The target is a bacterial toxin.

Target sequence: MADYKFTEKAERDLEDIIDYTFQQWGATQTHTYLDGLEARGQLLADNPDLGTKRENLSEELLSFPYESHILYYMRQPHGITIVRVLHQSMDPVKHL

Starting minibinder sequence: MSEEKRREFRELLEEFIEEIEEKIEGLSAAIKRMLQRAQRRYSPRQAVELADVAYSQFVRAMGPDERIEEIGERLRELAREE

Folding the sequences together gives this model.
């Protein structure tokens, strides 16, 4: 079974998302978001090619949507590494 | 809530975090950091709700844990008394 991991930047992105989600909608919505995020991370780790290539940003960068966010990730020998989790309205050029 | 109960709450939340960290590899650092911040950012009731979210993620990966549940129950008890 392949692995997915988060970079330090992606972890900070998640801290902000969790904090916002928890403050706006409470524990249940936060739990649901995290469950789905884990499932999407595992799906991408097992099937890295599902993502859209983002060659204009970086040669090896892939992206895949999740809820109101976009997961930016790179392939690894044993899965993927998620490098950013950005809101779909954010300009990746500015925030990567 | 008394100063003694606030101190107990803080110490138990710290132990809750430590127990999860010791017993799971790969618990997201984001969840850990968020729980660590909850001591200073949220009310005890909000912090317990967030700890429950973290424990649900732990249970998915590792199954239930008696010690973590004991700590969580005491945290909930203290939060109701605030």
């Amino acid at each position: 079974m392949a692995d997915y991991k988060f970079t330090e930047k992606a972890e900070r992105d998640l801290e902000d998302i969790i904090d916002y989600t928890f403050q706006q909608w409470g524990a249940t919505q936060t739990h649901t978001y995290l469950d789905g995020l884990e499932a999407r991370g595992q799906l991408l780790a097992d099937n890295p090619d599902l993502g859209t290539k983002r060659e204009n940003l970086s040669e090896e960068l892939l992206s895949f949507p999740y809820e109101s966010h976009i997961l930016y990730y790179m392939r690894q020998p044993h899965g993927i590494t998620i490098v950013r989790v950005l809101h779909q309205s954010m300009d990746p050029v500015k925030h990567l | 809530m008394s100063e003694e109960k606030r101190r107990e709450f803080r110490e138990l939340l710290e132990e809750f975090i430590e127990e999860i960290e010791e017993k799971i590899e790969g618990l997201s650092a984001a969840i850990k950091r968020m729980l660590q911040r909850a001591q200073r950012r949220y009310s005890p009731r909000q912090a317990v709700e967030l700890a429950d979210v973290a424990y649900s993620q732990f249970v998915r990966a590792m199954g239930p844990d008696e010690r973590i549940e004991e700590i969580g129950e005491r945290l909930r008890e203290l939060a109701r008394e605030e």

Structures and outcomes here are all computed, with each effect judged by how a predicted interface scores and nothing measured in a lab.

Round 1 tries A30F/R41N/E49L on the starting design. Binder A30 rests against target L14, R41 forms a salt bridge with target D19, and E49 lies against target F22. The modelled interaction gets weaker, and the variant cannot be placed reliably. A crowding phenylalanine or the lost charge pair could be responsible, but the swaps are not tested separately.

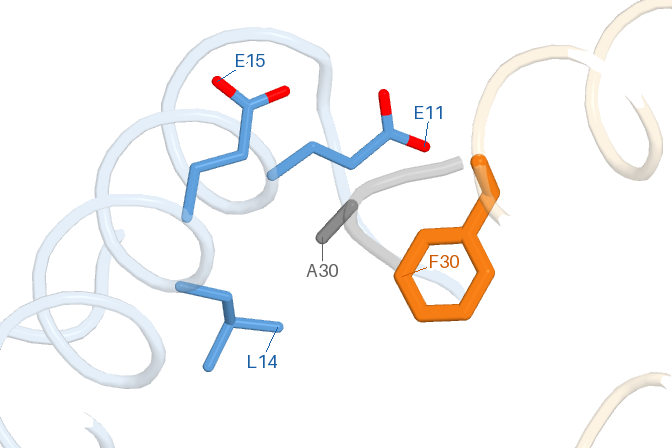
A30F, laid onto the earlier pose, near target E11, L14 and E15, with the old side chain gray, the new one orange and target residues blue. Each close-up shows one of several predicted models, with close polar atoms joined by dashes; the text follows the consensus of the predictions, so the two can differ.

Round 2 tests A38L/Y42L. Binder A38 has no consistent partner, while the loop residue Y42 hydrogen-bonds to target D19 and leans on F22. The variant ranks lower, and its position on the target is uncertain. Leucine has no hydroxyl to offer D19, which makes Y42L a suspect.

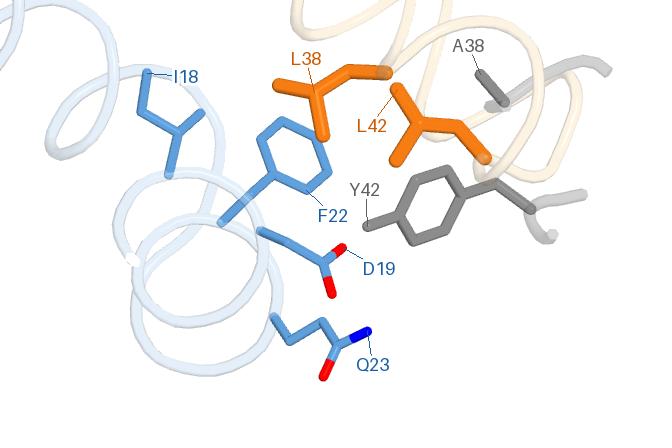
Y42L and A38L, with target I18, D19, F22 and Q23.

Round 3 makes the single swap M34I in the binder's second helix, where methionine touches target I18. This is predicted to boost binding. The isoleucine meets both I18 and E15 of the target, and binder Y42 gains contact with target Q23. A stiffer, branched side chain probably fits this hydrophobic spot more snugly. This variant becomes the working design.

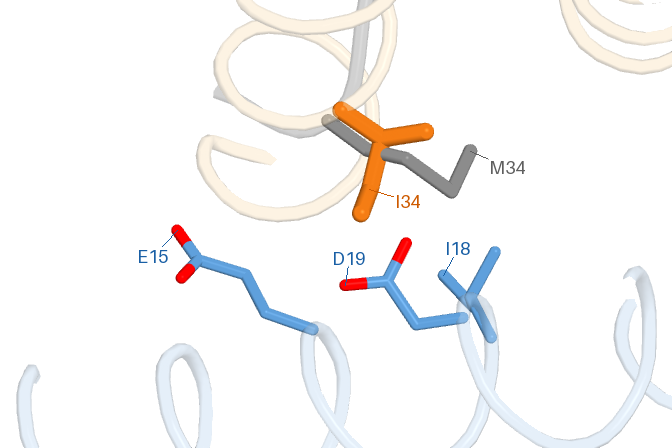
M34I, with target E15, I18 and D19.

Round 4 brings A38L/A61D/D65S, at binder positions that make no lasting contact with the target. The result is superior by the score, and all three swaps are carried forward. L38 now lies against target E15 and D19, S65 stays uninvolved, and D61 sits near the like-charged target E38. Binder I34 reaches target L14 as A30 leaves it, and binder E25 meets target K5. Leucine filling space that alanine left empty is a plausible reason, though the credit belongs to the set.

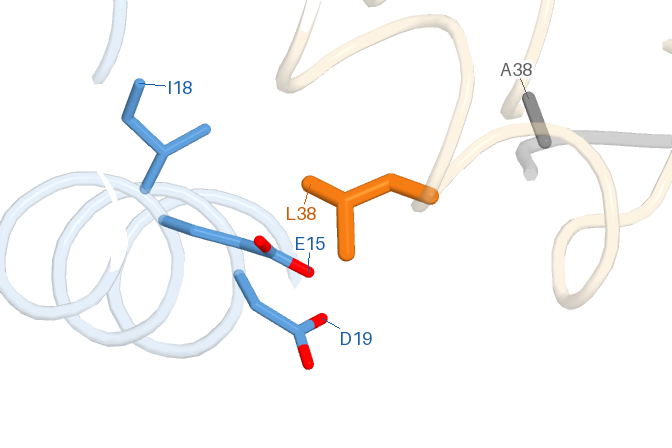
A38L, with the old binder laid onto the new pose, beside target E15, I18 and D19.

Round 5 takes Y42L alone, replacing the tyrosine that bonds to target D19 and touches F22. The design ranks lower. Leucine holds neither contact, and farther away the salt bridge from binder R60 to target D35 disappears. The site seems to need tyrosine's reach and hydroxyl, and this swap may also account for round 2.

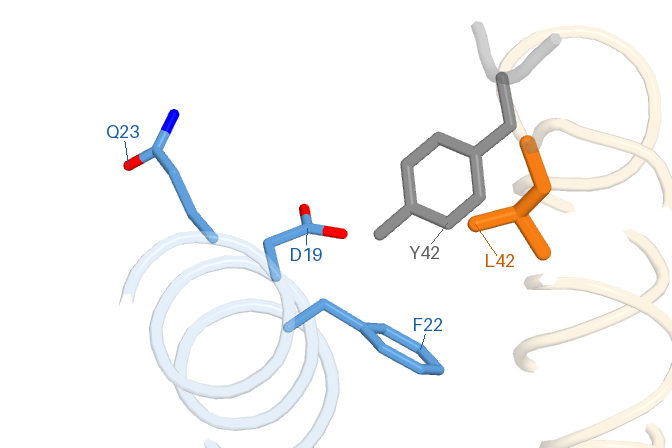
Y42L, with target D19, F22 and Q23.

Round 6 tries V53I/D61N in the binder's third helix. V53 sits against target A27, T30 and H31, and D61 is near target E38. The score is essentially unchanged, so the working design stays. I53 trades target A27 for L34, while N61 has no regular partner. Removing the like-charge pairing brings no visible benefit here, so it may cost little.

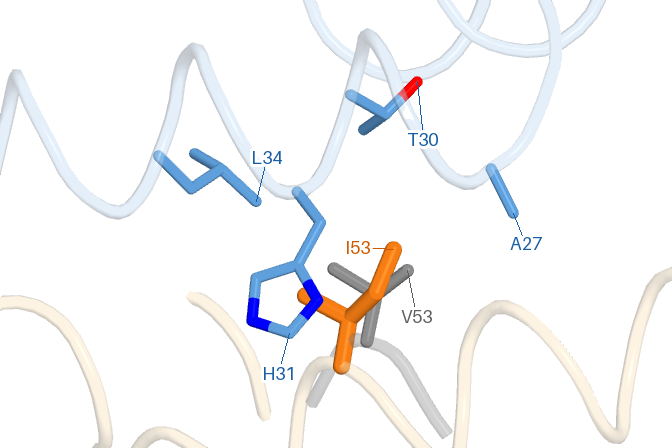
V53I, with target A27, T30, H31 and L34.

Round 7 tests L27Q/L50E. Binder L27 nestles among target Y4, F6, L34 and E38, and L50 only grazes target I18 and F22. The modelled interaction gets much weaker, with no dependable arrangement of the complex. Both swaps put polar groups near hydrophobic surfaces. Burying a charge at 50 could be especially costly, but either swap may contribute.

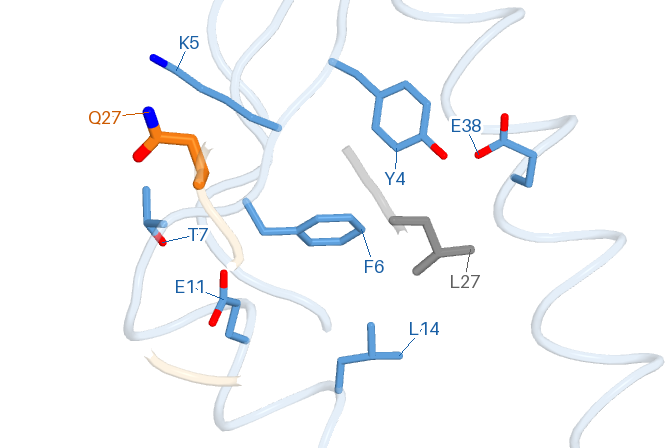
L27Q, laid onto the earlier pose, with target Y4, K5, F6, T7, E11, L14 and E38.

Round 8 introduces G26V/R37K. Binder G26, in a loop, brushes target Y4 and F6, while R37 forms a salt bridge with target E15 and lies against R12. The pair is predicted to diminish binding. K37 keeps the salt bridge, but the binder shifts, V26 meets target E38, and binder L27 loses target F6 and L34. Valine may not suit a backbone shape that glycine allows, although the shorter lysine could also matter.

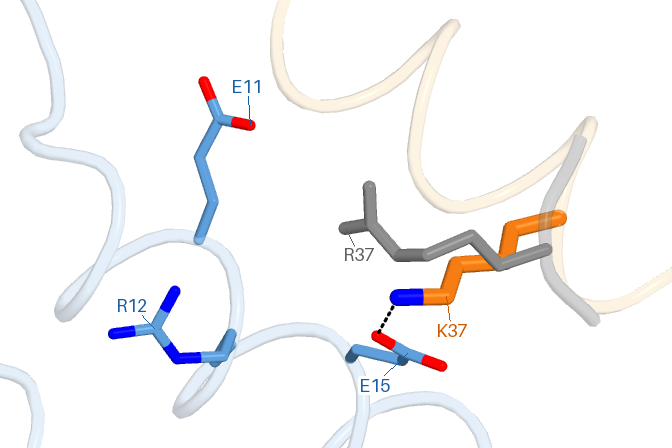
R37K, with target E11, R12 and E15.

Round 9 makes R37F/L38N/V53T. Binder R37 pairs with target E15, L38 covers target E15 and D19, and V53 touches target A27, T30 and H31. This variant is far inferior by the score, and the model cannot settle on a placement. It removes a charge pair and makes two hydrophobic contacts polar, any of which might hurt.

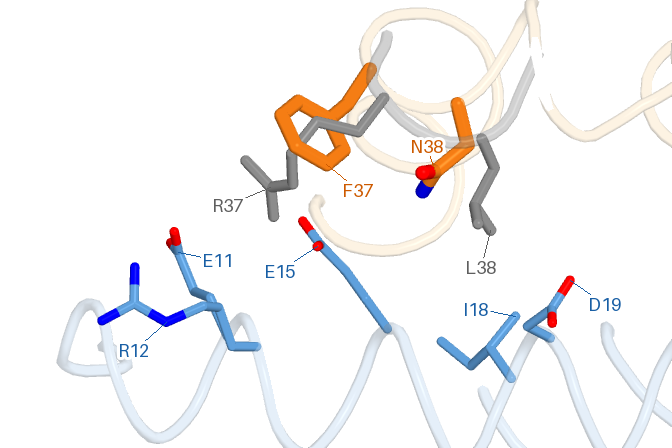
R37F and L38N, with target E11, R12, E15, I18 and D19.

Round 10 tries E25S/L27N. Binder E25 touches target K5 close to the like-charged D3, and L27 lies among target Y4, F6, L34 and E38. The ranking holds about level, and neither swap is kept. S25 has no stable partner, and N27 only skims target Y4. The contacts do not explain why losing so much packing costs so little, though relief of the repulsion at 25 might offset it.

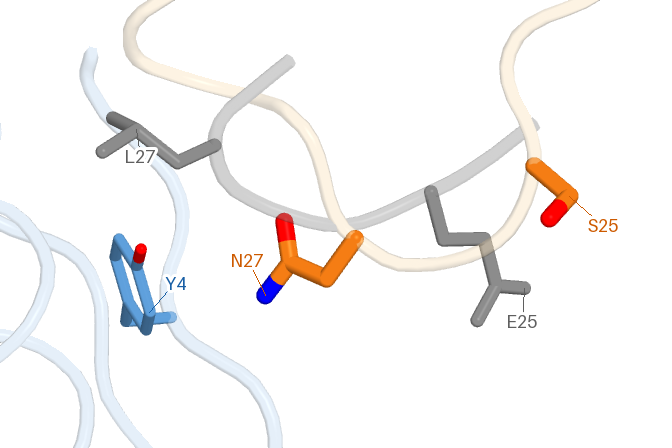
L27N and E25S, with the old binder laid onto the new pose, beside target Y4.

Round 11 combines L27N/E49Y, altering the same leucine and the glutamate that rests on target F22. Predicted binding diminishes sharply, and no trustworthy complex emerges. Since L27N was tolerated in round 10, suspicion falls on a bulky tyrosine beside F22, but E25S is absent this time, so the comparison is imperfect.

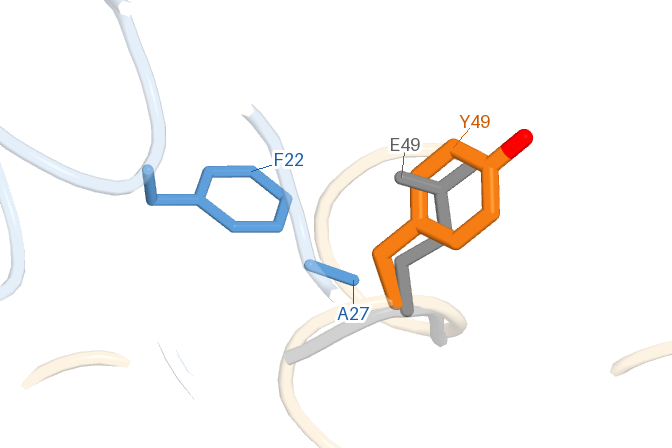
E49Y, laid onto the earlier pose, with target F22 and A27.

Round 12 tests A30Q/Q46W. Binder A30 now touches target E11, and Q46, in the third helix, lies against target F22. The design ranks far lower, and its binding geometry is unresolved. Both replacements are larger than the originals, so crowding at either site is a reasonable guess.

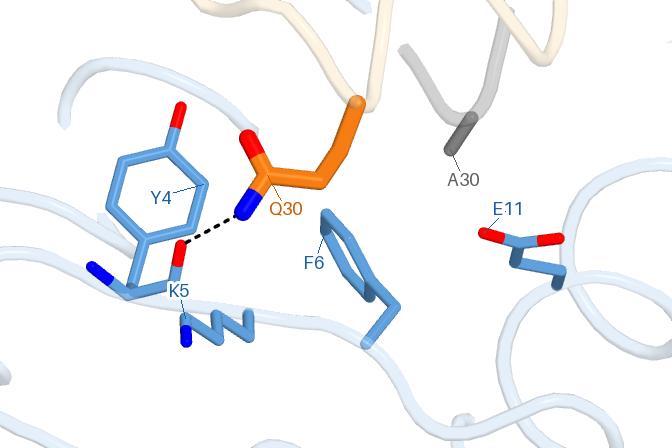
A30Q, with target Y4, K5, F6 and E11.

Round 13 makes Q46F alone, changing that same neighbor of target F22. The modelled interaction becomes much weaker, again without a credible placement. Aromatic rings often pair well, but this site seems to prefer a slender, flexible, polar side chain. Tryptophan may have met the same problem in round 12.

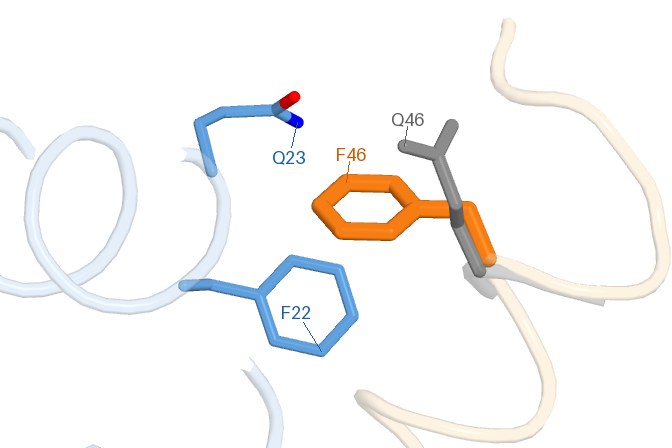
Q46F, laid onto the earlier pose, with target F22 and Q23.

Round 14 brings E25S/Q57L. Binder E25 sits by target K5 and D3, and Q57 touches target L34. The modelled interaction gets stronger, and both swaps join the working design. S25 meets target Y4, L57 spreads across target H31, L34 and D35, and binder R37 adds a salt bridge to target E11. A hydrophobic partner for L34 and the removal of an acid near D3 could each help.

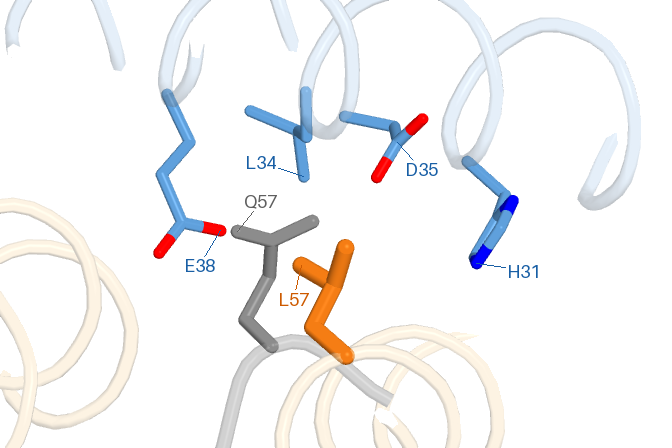
Q57L, with target H31, L34, D35 and E38.

Round 15 tries I31A/R37V. Binder I31 contacts target L34, while R37 bridges to target E11 and E15. By the score, the result is greatly inferior. A31 loses its contact, V37 touches target E15 and I18 with no charge to offer, and the binder slides, breaking the backbone hydrogen bond between its G26 and target Y4. Losing packing and charge pairing together probably leaves it poorly anchored.

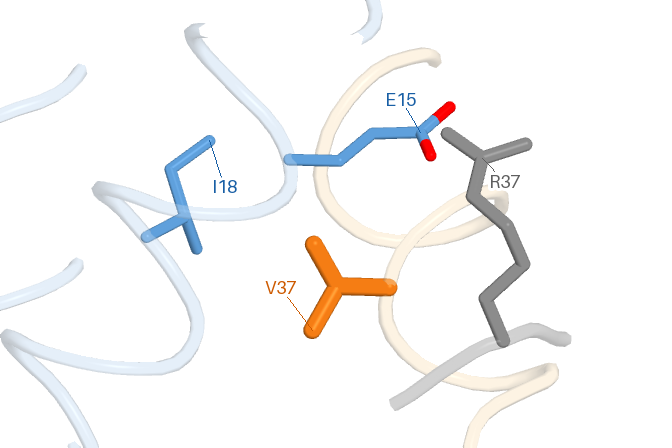
R37V, with the old binder laid onto the new pose, beside target E15 and I18.

Round 16 tests I20L/L57M. Binder I20 makes no persistent target contact, and L57 lies on target H31, L34 and D35. The variant ranks higher and becomes the working design. L20 remains off the interface, and M57 keeps H31 and L34. In the binder's loop, S25 moves from target Y4 to D3 and K5, and the backbone of neighboring L27 hydrogen-bonds to target Y4. Better seating against this target strand may explain the gain, but it cannot be assigned to either swap.

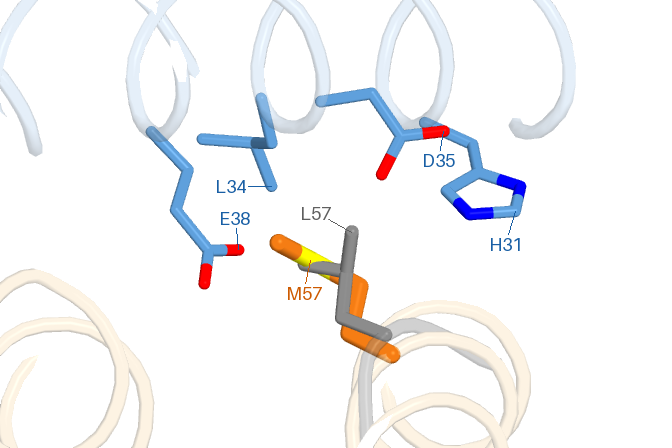
L57M, with target H31, L34, D35 and E38.

Round 17 makes L27N/Q46H. Besides its backbone bond, binder L27 contacts target Y4, F6, L34, L37 and E38, while Q46 touches target F22 and hydrogen-bonds to Q23. Binding is predicted to diminish. N27 keeps Y4 and bonds to target Q42 but gives up the rest of the patch, and binder G26 loses its backbone bond to Y4. H46 retains F22 without the bond to Q23. Losses at either site could explain the drop.

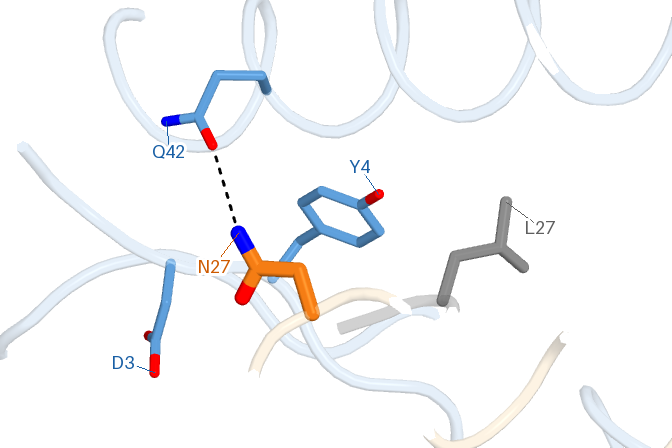
L27N, with the old binder laid onto the new pose, beside target D3, Y4 and Q42.

Round 18 tries I24A/S25G in the binder's loop. I24 has no consistent target partner, and S25 rests against target D3 and K5. The pair is superior by the score and is kept. A24 stays out of contact and G25 only brushes target Y4 and K5, so side-chain contacts do not explain the gain. A trimmer, more flexible loop may settle more easily along the target strand.

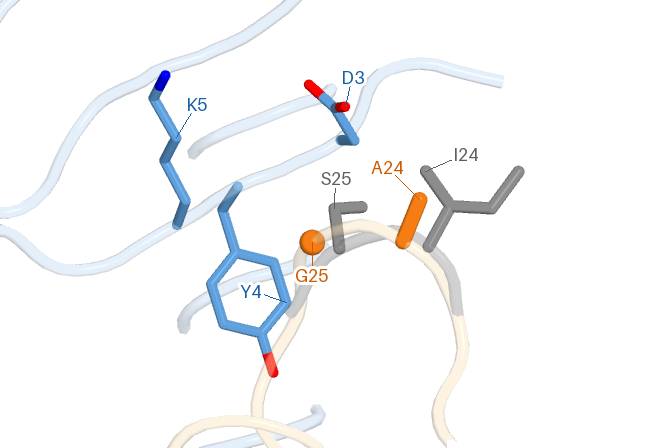
S25G and I24A, with target D3, Y4 and K5.

The round 18 design is the best overall. It ranks far higher than the start, has a confidently predicted interface, and carries I20L/I24A/E25G/M34I/A38L/Q57M/A61D/D65S.

Final sequence: MSEEKRREFRELLEEFIEELEEKAGGLSAAIKRILQRLQRRYSPRQAVELADVAYSMFVRDMGPSERIEEIGERLRELAREE

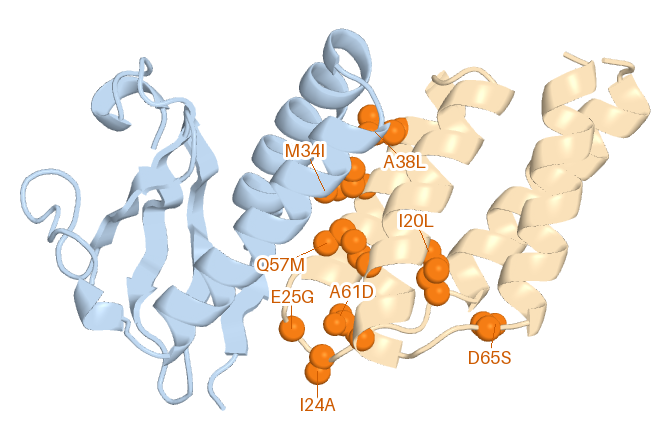
The whole final complex, with the target pale blue, the binder pale orange and side chains that differ from the start as orange spheres.

The predictions favor a binder that covers the target's hydrophobic surface and answers the acids around it. Isoleucine at binder 34 fits against target L14 and I18, with leucine at 38 alongside. Binder L27, I31 and a leucine or methionine at 57 gather around target L34, although asparagine at 27 is tolerated in one setting. Binder L50 meets target I18 and F22, and valine or isoleucine at 53 meets target H31. For charge, the favored design pairs binder R33 and R37 with target E11, R37 also with E15, R41 with D19, and R60 with D35 and E38.

Near target F22, the predictions favor tyrosine at binder 42, bonding to target D19, and glutamine at 46, bonding to target Q23. Along the target's strand, they favor small residues at binder 24 to 26, with the G26 backbone bonding to target Y4. The clearest things to avoid are leucine at 42 and phenylalanine at 46, each tested alone. Combined swaps also argue, less firmly, against bulk at 30 or 49, a charge at 50, shrinking I31 and replacing R37.